A binder for this site on peptide methionine sulfoxide reductase MsrB had to deal with greasy and charged surfaces side by side. The target offered hydrophobic side chains on its N-terminal helix and around L108, while a nearby loop mixed prolines, exposed backbone and the acids D127 and E130. The binding effects described here, like the structures behind them, came from computation and were not measured.

The target sequence: MLTWKDIINYSVKGNPLPDKRVEKTEEEWQDLLTPEQFRITRNKGTEAPHSGALCSSHEAGKYSCICCETPLFDSTIKFNSGTGWPSFTQPIKENAIKYHKDTSFGMLRVEVMCNTCDAHLGHVFPDGPEPSGLRYCINSESMKIVKERVSDEQ

The starting binder: GRRRLRERFFRSLRRLYDDSKNPRLKREFEEVEKEIVREFGVDDPDAGGGRRQLKVALRELREFIEDFDPDDEDARIILLLYAPGLFEIFARLD

The binder initially leaned on its fourth helix. D74, I77, I78, L80 and L81 met the target's N-terminal helix, K101 and L108, while E88 and R92 faced the acidic loop. From the third helix, Q53 hydrogen-bonded to target E130. All replacements were in the binder, and each mutant was compared with the baseline, the best design up to that point.

The D74Y+I77E mutant was predicted to bind worse. D74 had rested against target V12 and I77 against target K101. Glutamate beside lysine might look attractive, but the mutant could not be placed reliably on the target, so there was no evidence of a salt bridge.

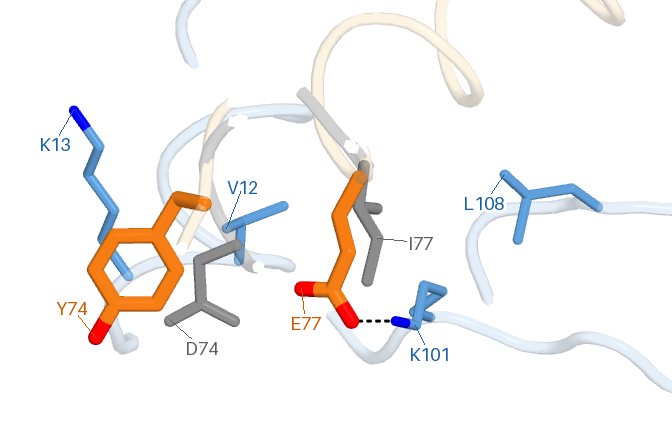
D74Y and I77E near target V12 and K101, with old side chains gray, new ones orange and target residues blue. Dashes in these pictures mark polar contacts in a single prediction; the text follows the consensus of the predictions, so the two can differ.

In silico, I78Q+L81V lowered affinity. I78 had covered target I8, V12 and K13, while L81 lay against target I8 and L108. No dependable binding mode emerged, plausibly because making one side chain polar and shortening the other weakened a hydrophobic patch.

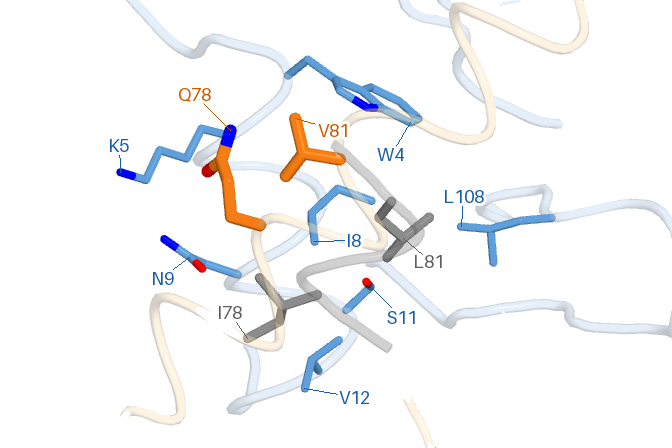
I78Q and L81V near target I8, V12 and L108.

G49R+P70A+L81F underperformed the baseline in the calculations. G49 had only grazed target E130, and P70 had no regular partner. The position of the binder again became uncertain. Phenylalanine may have been too bulky between target I8 and L108, although the other replacements could also have been responsible.

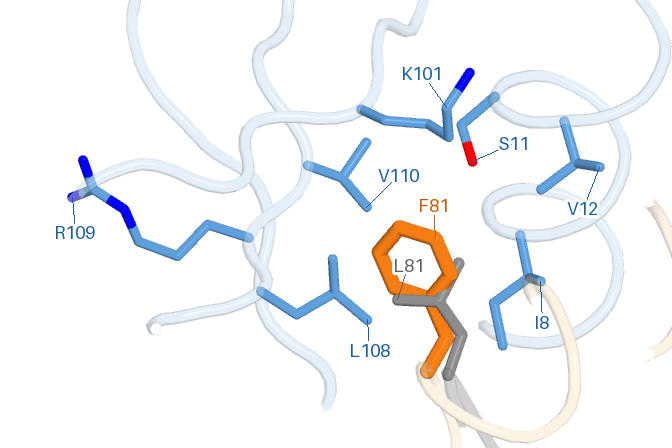
L81F among target I8, V12, L108 and V110.

With E88K+R92L, the interface was predicted to weaken. The lysine removed a like-charge pairing with target D127, but the leucine could not reproduce the hydrogen bonds from R92 to the target backbone at D127 and G128. That loss may have outweighed any relief, though the modelled complex was too uncertain to tell.

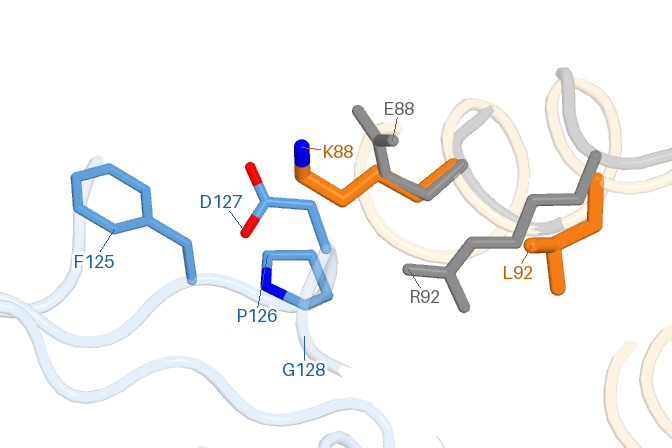
E88K and R92L laid onto the earlier pose, beside target F125, P126, D127 and G128.

F10E+P84G+E88A was expected to raise affinity and became the baseline. A88 only brushed target F125 and D127, but it no longer held a negative charge beside that aspartate, a plausible source of the gain. G84 skimmed target L108, and E10 had no steady partner. Binder Y82 gained contact with target W4, I89 reached target P126, and Q53 bonded to the backbone of target G128. Contacts with target K5 and K13 disappeared, as did the backbone hydrogen bond between L81 and target W4.

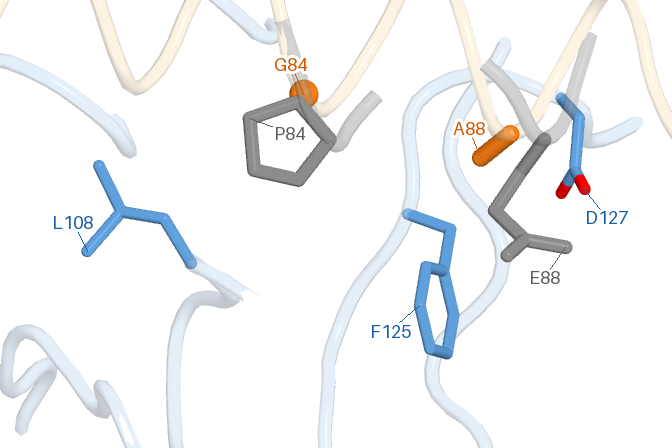
E88A and P84G near target L108, F125 and D127, with the old binder laid onto the new pose.

Q53K+D74I was computed to fall short of the baseline. K53 kept the contact with target D127 and hydrogen-bonded to the backbone there and at G128, while I74 sat against target V12 as the aspartate had. These reasonable-looking contacts did not explain the decline.

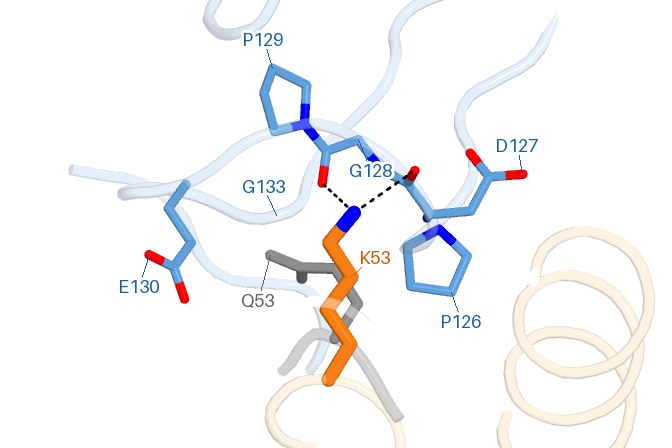
Q53K beside the target loop, including D127, G128 and E130.

The G49Q+A83G mutant was predicted to bind better and was carried forward. Glycine 49 had made no lasting contact, whereas glutamine reached target P129. G83 came lightly against target M107. The added surface against the proline was a likely contributor, but the two replacements were not separated.

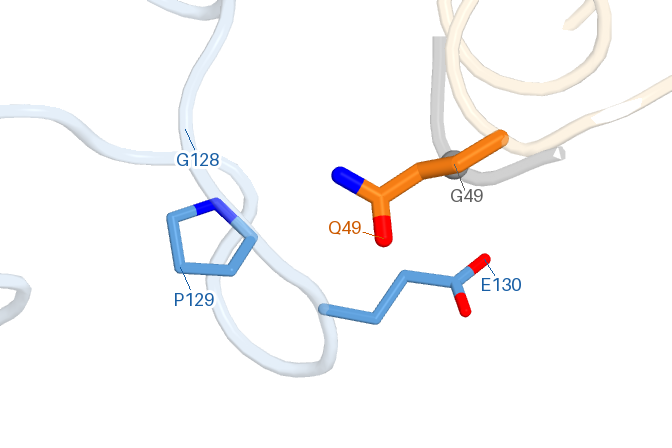
G49Q next to target G128, P129 and E130.

In the model, E10L+Q53E+G83A reduced affinity. E53 lost the hydrogen bond to the backbone of target G128 and only skirted the loop, as might be expected of a carboxylate that cannot donate to a carbonyl. L10 gave up the contact that E10 had by then made with target M107, and A88 left target F125. A83 grazed M107 much as glycine had.

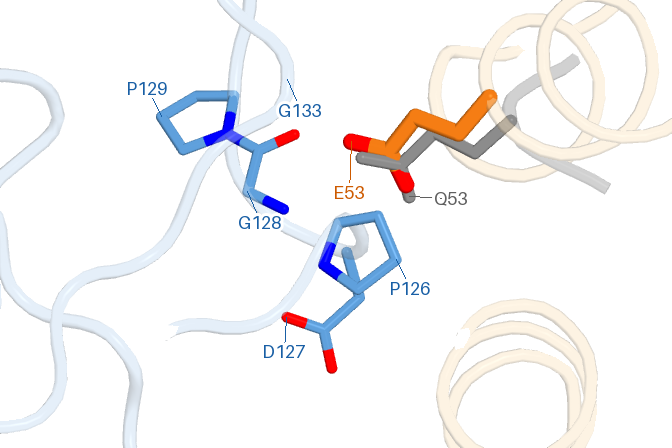
Q53E near target P126, D127, G128 and P129.

Q49E+R92Q also underperformed the baseline computationally. In the baseline, R92 formed a salt bridge with target D127 and a hydrogen bond to the backbone of target S81. Glutamine stayed against D127 but made neither. E49 bonded to the backbone of target E130, while bringing like charges together. Both replacements made the binder more negative beside an acidic loop, which probably hurt.

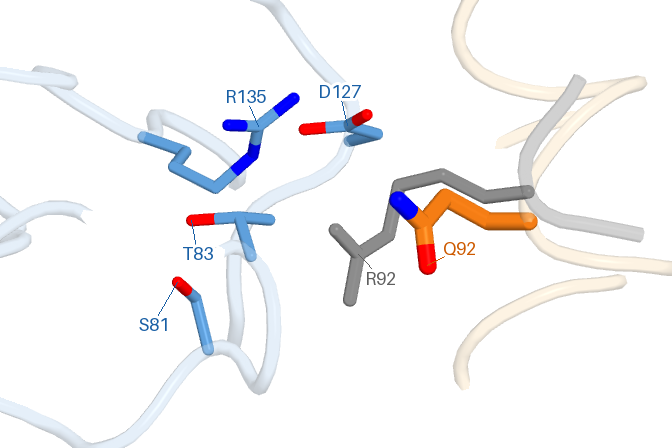
R92Q among target S81, T83, D127 and R135.

For R14L+Q53N+G85W, predicted binding was far worse. The binder shifted, with W85 against target W4 and the shorter N53 bonding to target E130 instead of the G128 backbone. L14 lost the arginine's slight contact with the target. Binder E60 gained a salt bridge to target K5, but R52 lost one to target E130, and Y82 and A88 left target W4 and F125. The tryptophan may have levered the helix out of place.

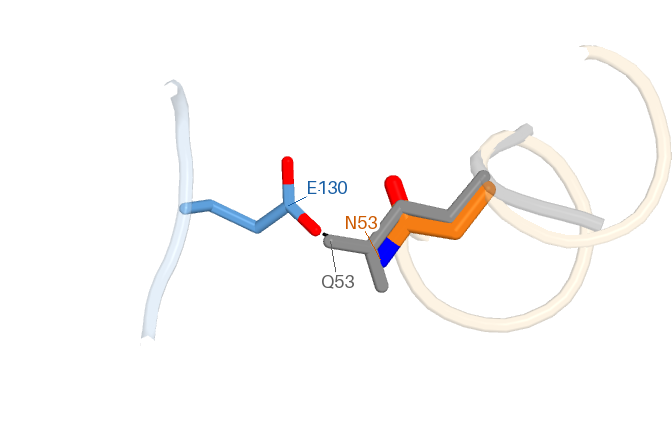
Q53N and target E130, with the old binder laid onto the new pose.

R11E+R51Q was expected to leave affinity about the same, and the baseline stayed. Neither position engaged the target before or after. The contact of A88 with target F125 and the bond from R92 to target S81 both vanished, suggesting that these could come and go at little cost.

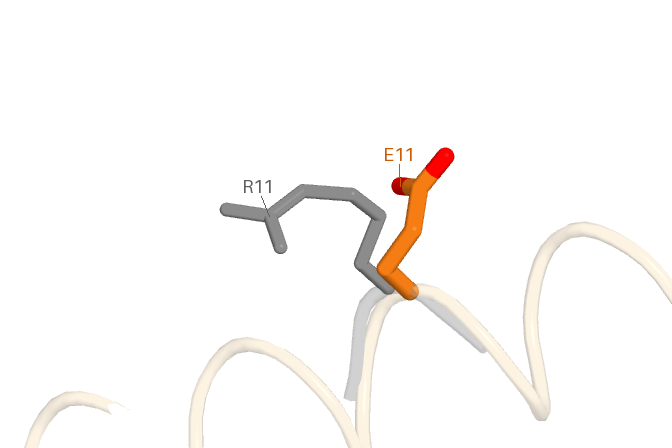
R11E, with the old binder laid onto the new pose and no target residue close enough to be drawn.

G84W+G85F+F87Y fell far below the baseline in the predictions. Where the glycines had made only glancing contacts, the new rings spread over target W4 and P126, with W84 also reaching target R109 and F125. However, the binder moved. Y82, A88 and I89 lost their partners, and Y87 did not keep the phenylalanine's contact with target M107. As with G85W, bulk in this stretch seemed to displace the helix.

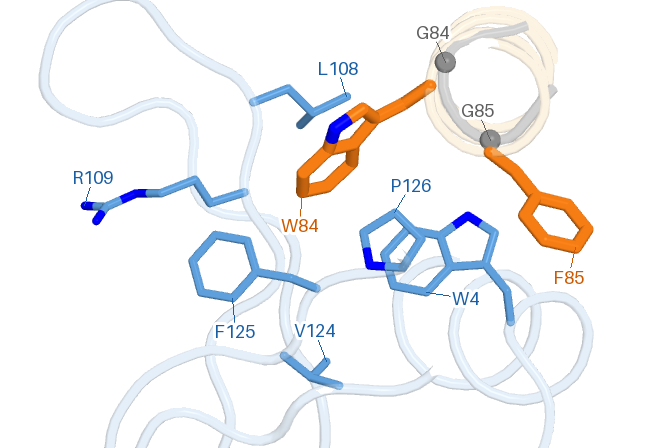
G84W and G85F near target W4, R109, F125 and P126, with the old binder laid onto the new pose.

The I78V+A88R mutant was modelled as a weaker binder. V78 still met target I8 and V12, though with a smaller side chain. R88 reached target F125 and D127 but also approached the positive R135 of the target, and I89 lost target P126. Repulsion, crowding or the trimmed side chain at 78 could each have contributed.

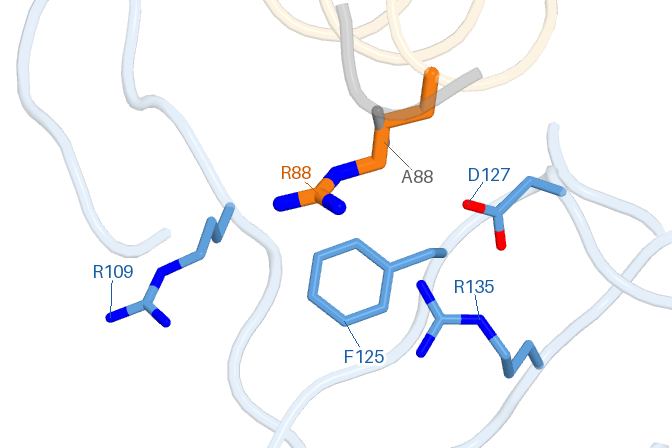
A88R among target R109, F125, D127 and R135.

In silico, Q53R+A57Q raised affinity, giving a new baseline. R53 hydrogen-bonded to the backbone of target P126 in place of G128 and lay along target D127 and G133. Q57 reached target W4 and P126, where alanine had made no steady contact. Since lysine at 53 had appeared in a losing mutant, the gain may have owed more to arginine's shape or to Q57 than to charge alone.

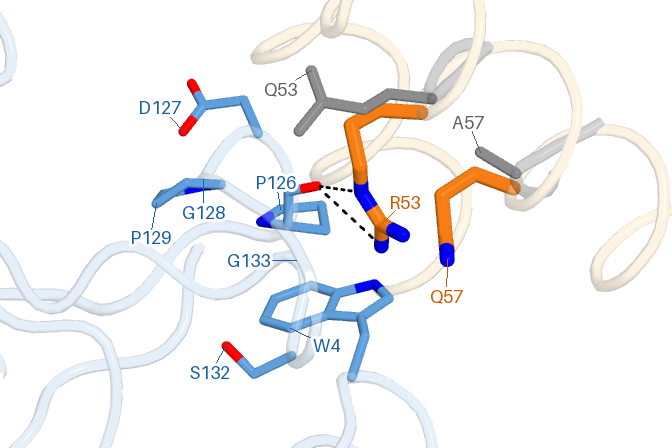
Q53R and A57Q near target W4, P126, D127 and G133.

R53M+L81I+I89A was computed to underperform the baseline by a wide margin. M53 touched target E130 and G133 but lost the backbone hydrogen bond. A89 lost the isoleucine's cover of target P126 and hardly reached D127. I81 kept target I8 and L108 and added W4, so the contacts pointed to a loosened hold on the acidic loop as the likelier cause.

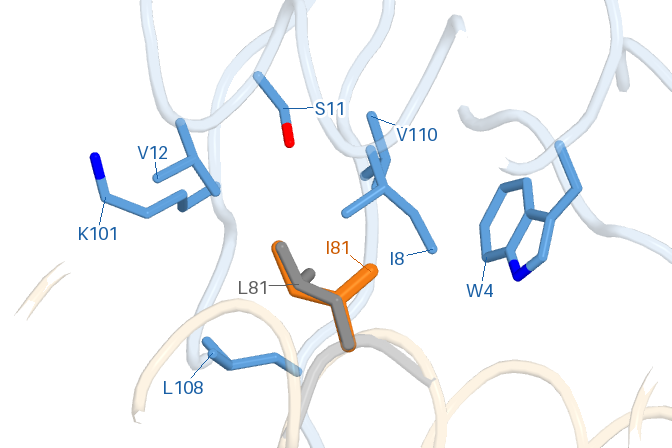
L81I among target W4, I8, V12 and L108.

With Q49K+F87L, predicted binding was essentially unchanged, and the baseline was kept. Q49 had been bonding to the target backbone at D127 and G128 and resting on P129, and F87 had touched target M107. Neither new residue found a steady partner, so those contacts appeared dispensable in this background.

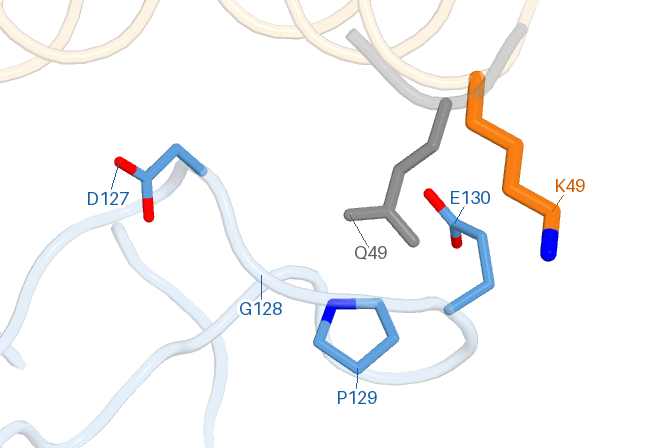
Q49K beside target D127, G128, P129 and E130.

L13I+F40Y+L81I was expected to increase affinity and took over as the baseline. I13 reached target M107, which leucine had not, while position 40 stayed out of the interface. I81 again added target W4 to its contacts, and Q57 gained a hydrogen bond to that tryptophan. The share due to L81I was unknown, but its presence here further implicated R53M or I89A in the earlier large drop.

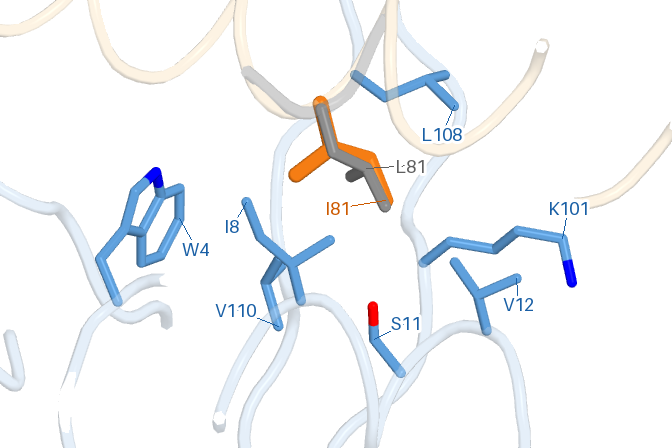
L81I surrounded by target W4, I8, L108 and V110.

E10D+A88G underperformed the baseline in the model. D10 lost a faint contact with target G106 and M107, and G88 no longer touched target F125. That second contact had been lost harmlessly before, so glycine's poor support for a helix might also have mattered.

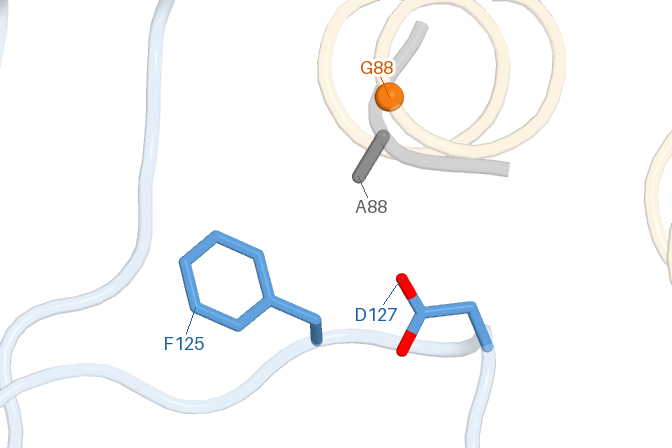
A88G beside target F125 and D127.

The best design overall was therefore the L13I+F40Y+L81I mutant, which also carried F10E+P84G+E88A, G49Q+A83G and Q53R+A57Q. It was predicted to bind far better than the starting binder, with a confidently modelled interface.

The final sequence: GRRRLRERFERSIRRLYDDSKNPRLKREFEEVEKEIVREYGVDDPDAGQGRRRLKVQLRELREFIEDFDPDDEDARIILLIYGGGLFAIFARLD

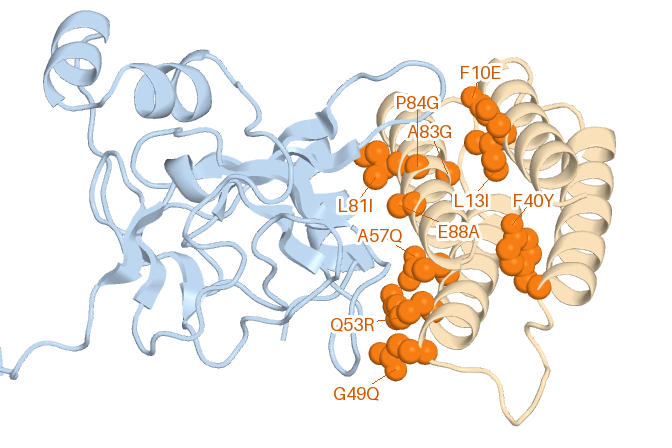
The whole final complex, with the target pale blue, the binder pale orange and side chains that differed from the start as orange spheres.

Because replacements came in groups, the preference at any single position remained an inference. On the hydrophobic side, the predictions favored isoleucines at binder positions 78 and 81, together with L80 and Y82, covering target W4, I8, V12 and L108. L80 also paired its backbone with that of L108. Around this patch, I77 met target K101, I13 met target M107, and Q57 both touched and hydrogen-bonded to target W4.

At the acidic loop, the predictions favored long hydrogen-bond donors backed by nonpolar contact. R53 and R92 bonded to the target backbone and formed salt bridges with target E130 and D127 respectively, while I89 covered target P126 and D127. Alanine suited position 88 against target F125, and Q49 offered a useful but apparently replaceable contact with target P129.

The modelled results argued against acids at binder positions 49, 53 and 88, large rings at 81, 84 and 85, smaller or polar side chains at 78, and giving up either loop-binding arginine. Extra positive charge was no general remedy, and extra contact was of little use when it came with a displaced fourth helix.